# Fitting a minibinder to a histidine phosphotransferase

The site on this Desulfovibrionaceae histidine phosphotransferase poses a mixed chemical problem. Its helices display leucine, isoleucine and tyrosine side chains among acidic and basic ones, so a binder must cover a greasy patch without stranding the surrounding charges.

Target sequence: MSNKITVQVDEDLEDIMPRYLEIRHKELVELETAVQDQDFDQIRMLGHKLKGTGAAYGFEELTRLGNIIEDQAVEKIMENVPESTAQVRNYLENVEIEYVEMD

Starting minibinder, 94 residues: SLRRRKILFYVKFSELREEVVRRVKNVKGVDGEKLYEAIYNAVKSAEDDVFPALVVGKGGKKLTVFIHKEPDEDEENSELRILIRYEVDEDDDQ

The predicted pose of the binder on its target:
Amino acid sequence: MSNKITVQVDEDLEDIMPRYLEIRHKELVELETAVQDQDFDQIRMLGHKLKGTGAAYGFEELTRLGNIIEDQAVEKIMENVPESTAQVRNYLENVEIEYVEMD
Amino acid sequence: SLRRRKILFYVKFSELREEVVRRVKNVKGVDGEKLYEAIYNAVKSAEDDVFPALVVGKGGKKLTVFIHKEPDEDEENSELRILIRYEVDEDDDQ
């Protein structure tokens, strides 16, 4: 019944993944605060950071959502930003990592 | 055909140049000094101790470098964990 999302991550990154995820969660909290404050510059910056730090580590959805959030902030479409932000939280709360060999 | 290769090592920041150059000396098409400079600049500009992937290289060959820094009050004593991923043509091994 869980809404789990499997992410494949290079096994050689396993030892840094707790810190990686800690930073993503810190950025999510900052984003939620920026949304509450309607701070478009901060929303844009945090969306850009999520976009840039997702895909290379295997977290393609962070890159997708970060790009959406960044675009929303640039266009100042505040009405959609809370939903996009909630999708980031749901993703991070429900990911499970599968470590894979990359040979 | 292309095959993936990787190099994983730990190094103190003070020893970064020597170790990077040594580790990639046999990697075809890689300039170890330029790779060192890219890693050095990424470390000096970093706000966090887990960095975005760094892409280095050109001409159809590239390296992806993952850097994790264990901070120290004396930056020269900071330990870096470096994972370099790259591709080689099977002919490079022969």
């Amino acid at each position: 019944m869980s809404n789990k999302i499997t992410v494949q991550v290079d096994e050689d990154l396993e030892d840094i993944m707790p810190r990686y995820l800690e930073i993503r969660h810190k950025e999510l909290v900052e984003l939620e605060t920026a949304v509450q404050d309607q701070d478009f510059d901060q929303i844009r910056m945090l969306g850009h950071k999520l976009k840039g730090t997702g895909a290379a580590y295997g977290f393609e959805e962070l890159t997708r959502l970060g790009n959406i959030i960044e675009d929303q902030a640039v266009e100042k479409i505040m009405e959609n930003v809370p939903e996009s932000t909630a999708q980031v939280r749901n993703y991070l709360e429900n990911v499970e990592i599968e470590y894979v060999e990359m040979d | 055909s292309l095959r993936r290769r990787k190099i994983l090592f730990y190094v103190k920041f003070s020893e970064l140049r020597e170790e990077v150059v040594r580790r990639v000396k046999n990697v075809k098409g890689v300039d170890g000094e330029k790779l060192y400079e890219a890693i050095y600049n990424a470390v000096k500009s970093a706000e966090d101790d887990v960095f975005p992937a760094l892409v280095v290289g050109k001409g159809g060959k590239k390296l992806t470098v993952f850097i994790h820094k264990e901070p120290d009050e004396d930056e020269e004593n900071s330990e870096l964990r470096i994972l370099i991923r790259y591709e080689v043509d099977e002919d490079d091994d022969q």

The binder meets the site with four strands and a loop. Each variant is made from the working design, the best so far, and compared with it. All structures and outcomes are computed, and none is measured in the laboratory.

## 1. Lys6→Tyr and Phe66→Ser

Binder Lys6, on the first strand, forms a salt bridge with target Asp12. Phe66, on the third, rests against target Leu13, Ala56 and Tyr57. The variant is a far poorer predicted binder, and the model cannot place it reliably. Losing both a charge pair and a hydrophobic ring probably costs too much, though their shares cannot be separated.

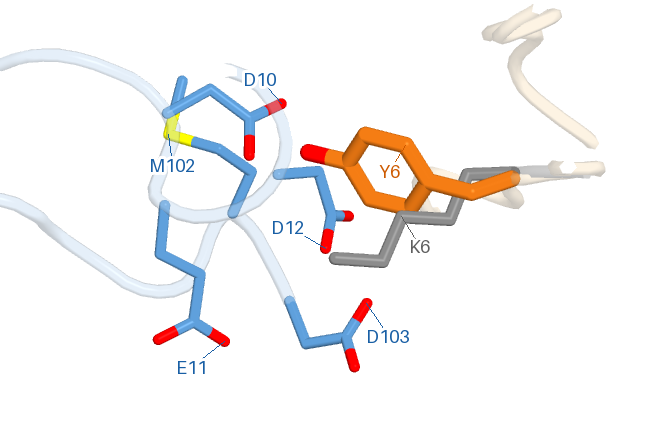
Lys6→Tyr overlaid on the earlier pose, with the old side chain gray, the new one orange, and target residues including Asp10 and Asp12 blue. The close-ups each come from a single predicted structure, whose polar contacts are dashed; a bond that most other predictions lack is treated as absent in the text.

## 2. Phe66→Val

Here the ring covering target Leu13, Ala56 and Tyr57 is replaced on its own. The mutation is predicted to be deleterious. Valine still reaches Leu13 and Tyr57 but misses Ala56, suggesting that this patch needs size as well as hydrophobic character.

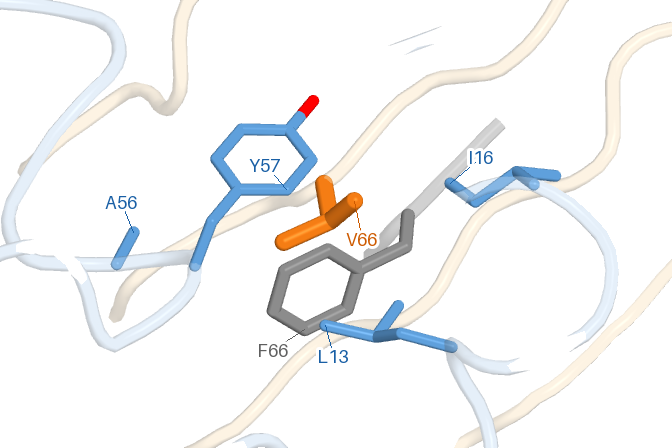
Phe66→Val beside target Leu13, Ile16, Ala56 and Tyr57.

## 3. Pro52→Asn

Binder Pro52, on the second strand, lies against target Thr53. With asparagine there, the modelled interface improves, and the mutation enters the working design. Asn52 hydrogen-bonds to the backbone of target Gly52 and touches Tyr57, while binder Arg85 gains a bond to the backbone of target Ala56. The benefit may come from an amide that can donate hydrogen bonds, which proline cannot do.

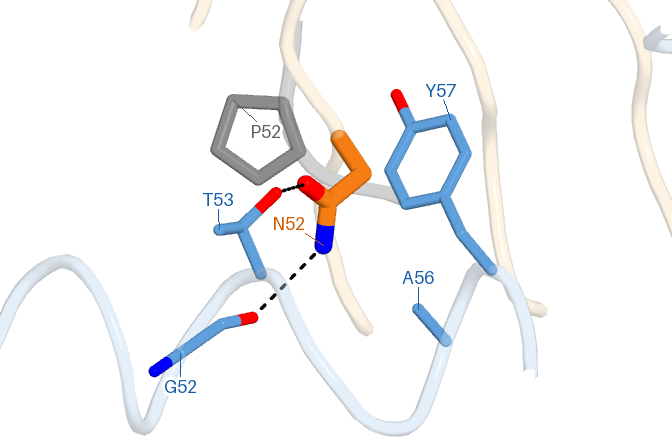
Pro52→Asn among target Gly52, Thr53, Ala56 and Tyr57.

## 4. Asp48→Trp and Asp49→Tyr

Both binder loop aspartates pair with target Arg19. Asp48 also bridges to target Lys26, touches Ile23 and sits near the like charge of Glu27. This variant comes out far behind in the prediction. The binder shifts, leaving Trp48 against target Thr53 and Tyr49 without a steady partner. Bulky aromatics seem poor substitutes for acids facing basic residues.

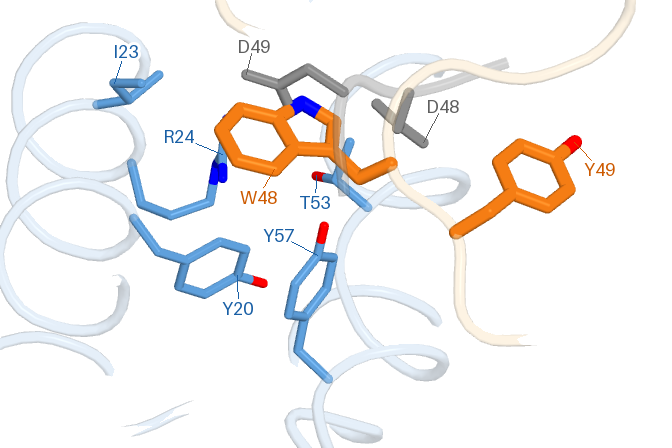
Asp48→Trp and Asp49→Tyr near target Tyr20, Ile23 and Thr53, with the old binder overlaid on the new pose.

## 5. Arg4→Glu and Glu47→Asp

On the binder's first strand, Arg4 touches target Met102, while loop residue Glu47 pairs with target Lys49. Together the mutations are predicted to be neutral, and neither is kept. Asp47 preserves the salt bridge, so a shorter acid apparently suffices. Glu4 sits near target Asp10, a potential repulsion that shows no net cost here.

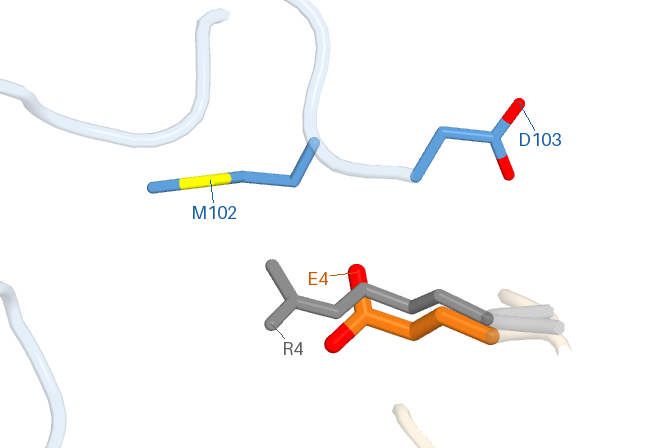
Arg4→Glu with target Met102 and Asp103.

## 6. Lys6→Gln and Phe51→Leu

Binder Lys6 now bridges target Asp10 and Asp12, and second-strand Phe51 bonds through its backbone to target Tyr57. By the model, the variant is much less likely to bind. Leu51 keeps the backbone bond, but Gln6 offers only a hydrogen bond to Asp12, and loop salt bridges to target Lys26 and Lys49 disappear. The missing positive charge is a plausible cause, although the lost ring may also matter.

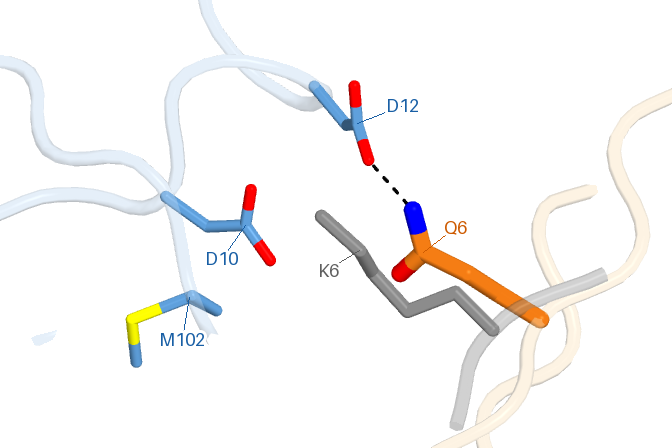
Lys6→Gln with target Asp10, Asp12 and Met102.

## 7. Asp49→Lys and Phe51→Tyr

Binder Asp49 pairs with target Arg19, and Phe51 makes its backbone bond to target Tyr57. The combination is predicted to be strongly deleterious. No dependable pose emerges, so new contacts cannot be read. Repulsion between the new lysine and Arg19 is a reasonable guess, but the tyrosine's effect is not isolated.

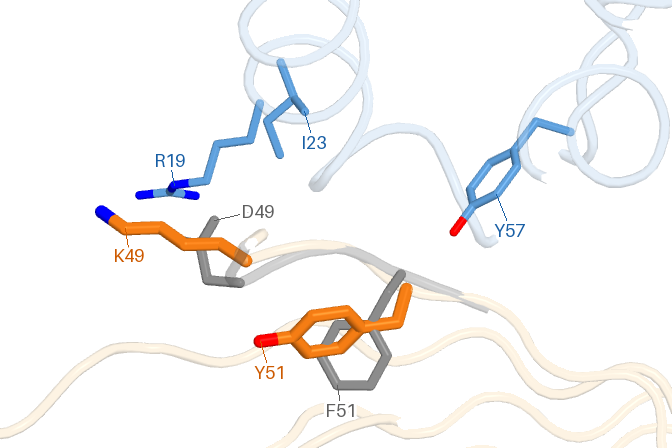
Asp49→Lys and Phe51→Tyr with target Arg19, Ile23 and Tyr57.

## 8. Val50→Pro and Asn52→Val

On the binder's second strand, Val50 contacts target Arg19 and Ile23, while Asn52 engages target Gly52 and Tyr57. The modelled interface deteriorates. Pro50 retains only Ile23, and Val52 makes a backbone bond to Tyr57 but none to Gly52. Each mutation removes a hydrogen-bond donor, from backbone or side chain, which may unsettle this strand.

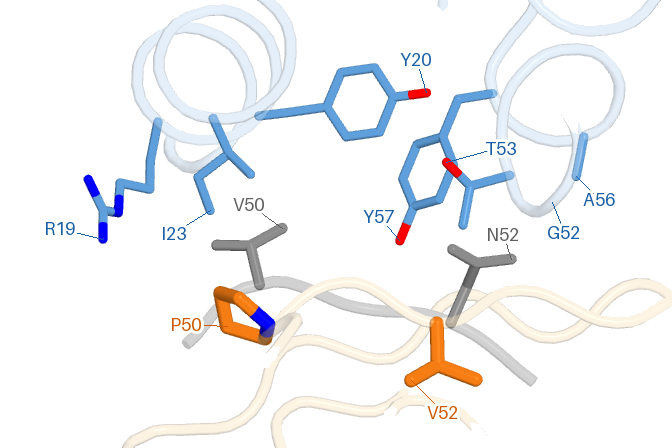
Val50→Pro and Asn52→Val with target Arg19, Ile23, Gly52 and Tyr57.

## 9. Arg5→Phe and Asp49→His

Binder Arg5, on the first strand, has no lasting target contact, whereas Asp49 pairs with target Arg19. The result is a much poorer predicted binder. His49 still touches Arg19, with a hydrogen bond replacing the salt bridge, and Phe5 finds no partner. Contacts with target Ile23, Lys49 and Met102 are lost elsewhere, but the local changes do not explain so large a decline.

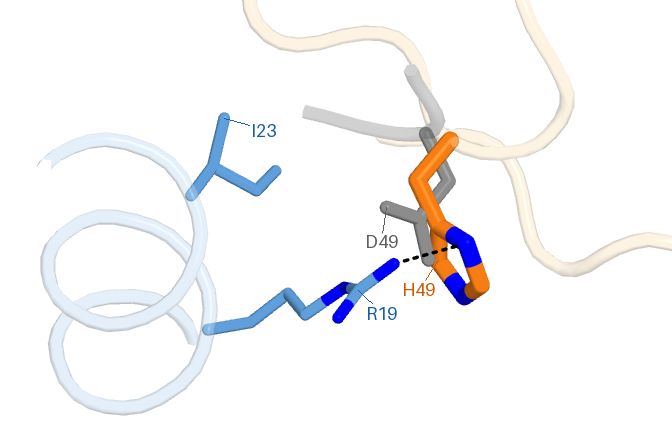
Asp49→His beside target Arg19 and Ile23.

## 10. Glu47→Trp and Asp49→Tyr

These binder loop acids pair with target Lys49 and Arg19, respectively. The variant comes out behind in the prediction. Neither aromatic holds a steady contact, and the binder's backbone bond from Phe51 to target Tyr57 is lost. Binder Glu70 picks up target Arg19, apparently without making up for the disengaged loop.

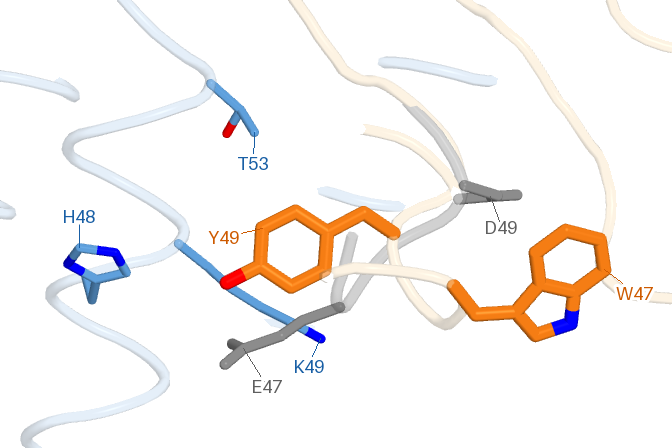
Glu47→Trp and Asp49→Tyr near target His48, Lys49 and Thr53, with the old binder overlaid on the new pose.

## 11. Lys25→Arg and His68→Tyr

Binder Lys25 sits in a loop without steady target contact, and third-strand His68 leans on target Ile16. The variant is a better predicted binder, so both mutations carry forward. Arg25 stays unengaged, and Tyr68 meets the same isoleucine. A larger ring may cover it better, though the contacts do not reveal which mutation helps.

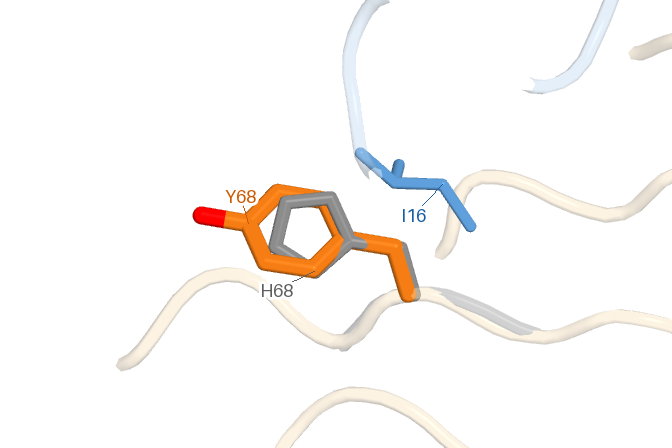
His68→Tyr beside target Ile16.

## 12. Arg4→Ile and Asn77→Lys

In the working design, Arg4 only grazes target Met102 and Asp103, and loop residue Asn77 has no steady target partner. This pair comes out ahead in the prediction and is retained. Ile4 settles against Met102, while Lys77 makes no lasting contact. Isoleucine plausibly suits methionine's nonpolar side chain, but an indirect contribution from the lysine remains possible.

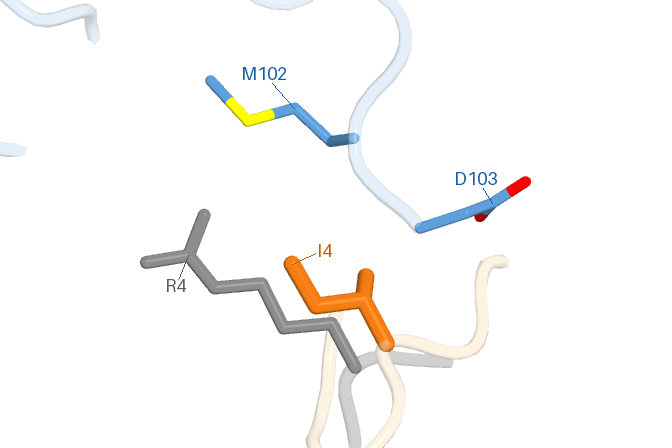
Arg4→Ile with target Met102 and Asp103.

## 13. Phe66→Val

Binder Phe66 still spans target Leu13, Ala56 and Tyr57 in the updated working design. The valine variant is again less likely to bind, by the model. Val66 loses Ala56, and although binder Thr64 now touches that residue, it seems unable to replace the ring's broad coverage.

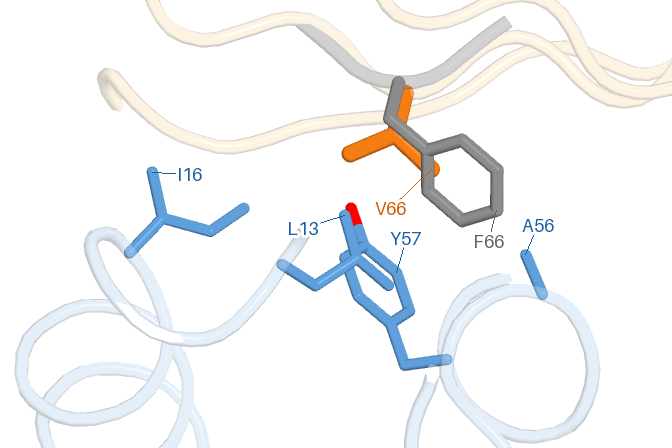
Phe66→Val among target Leu13, Ile16, Ala56 and Tyr57.

## 14. Ile4→Met

Binder Ile4 rests against target Met102. Methionine is predicted to be neutral here, so isoleucine stays. Met4 only brushes target Met102 and Asp103, and binder Arg85 loses its bond to target Ala56. Close packing at this position therefore appears dispensable.

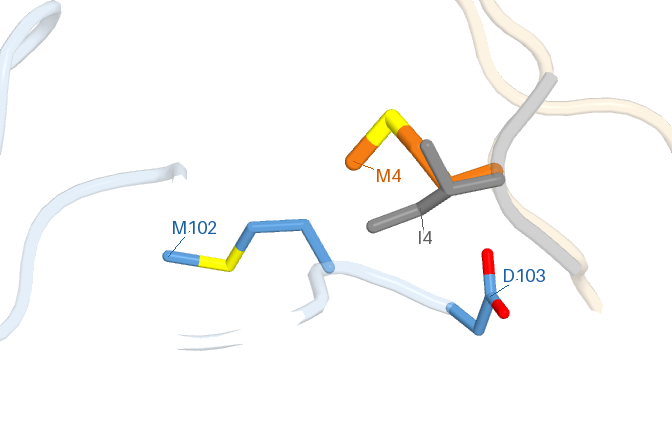
Ile4→Met with target Met102 and Asp103.

## 15. Asp49→Gln

Binder Asp49 lies along target Arg19 and forms a salt bridge with it. The variant comes out about level in the prediction and is not adopted. Gln49 keeps the packing and hydrogen-bonds to Arg19, although binder Asp48 loses its bridge to target Lys26. A negative charge at binder position 49 thus seems optional, so its loss alone is unlikely to explain the earlier paired mutations.

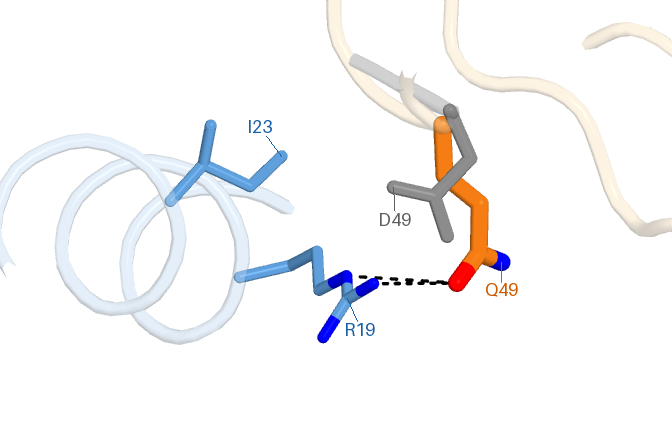
Asp49→Gln beside target Arg19 and Ile23.

## 16. Asp48→Trp and Asn52→Ala

Binder Asp48 touches target Ile23 and pairs with Lys26, while binder Asn52 bonds to target Gly52 and contacts Tyr57. The mutations are predicted to be deleterious. Trp48 lies against target Lys49 instead, and Ala52 makes only a backbone bond to Tyr57. Giving up either polar interaction could account for the decline.

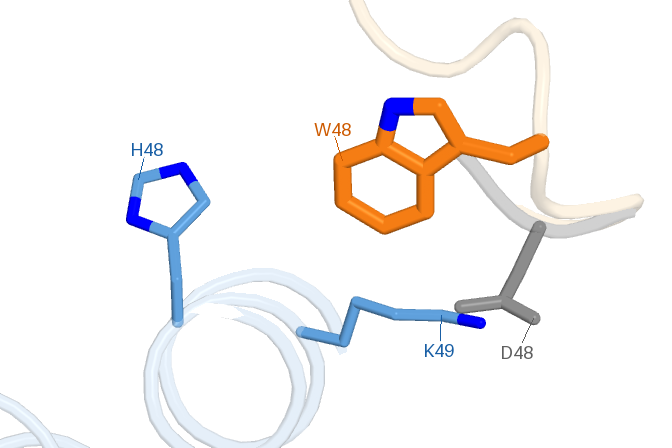
Asp48→Trp near target His48 and Lys49, with the old binder overlaid on the new pose.

## The resulting design

The best design is variant 12, which carries Arg4→Ile, Lys25→Arg, Pro52→Asn, His68→Tyr and Asn77→Lys. It is a far better predicted binder than the start, with a confidently modelled interface.

Final sequence: SLRIRKILFYVKFSELREEVVRRVRNVKGVDGEKLYEAIYNAVKSAEDDVFNALVVGKGGKKLTVFIYKEPDEDEEKSELRILIRYEVDEDDDQ

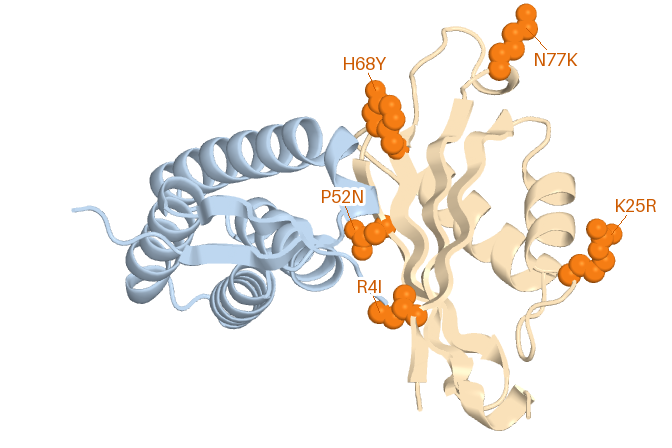
The whole final complex, with the target pale blue, the binder pale orange and side chains that differ from the start as orange spheres.

## What this target wants

At the hydrophobic centre, the predictions favor binder Phe66 over target Leu13, Ala56 and Tyr57, with binder Asn52 bonding to the target backbone nearby. Single mutations support both choices. In the final model, binder Val50, Tyr68 and Leu83 extend the packing across target Ile23, Ile16 and Leu13.

Around that centre, the predictions favor complementary charge, on evidence mostly from paired mutations. Binder Lys6, Arg81 and Arg85 face the target's Asp10, Asp12 and Asp15 cluster, while acids at binder positions 47 and 48 meet target Lys49 and Lys26. Binder position 49 accepts aspartate or glutamine, and position 4 accepts isoleucine or methionine.

By the model, the changes to avoid are shrinking Phe66 and, less certainly, neutralizing Lys6, removing the Asn52 amide, placing proline at position 50, or putting aromatic or positive side chains into the acidic loop.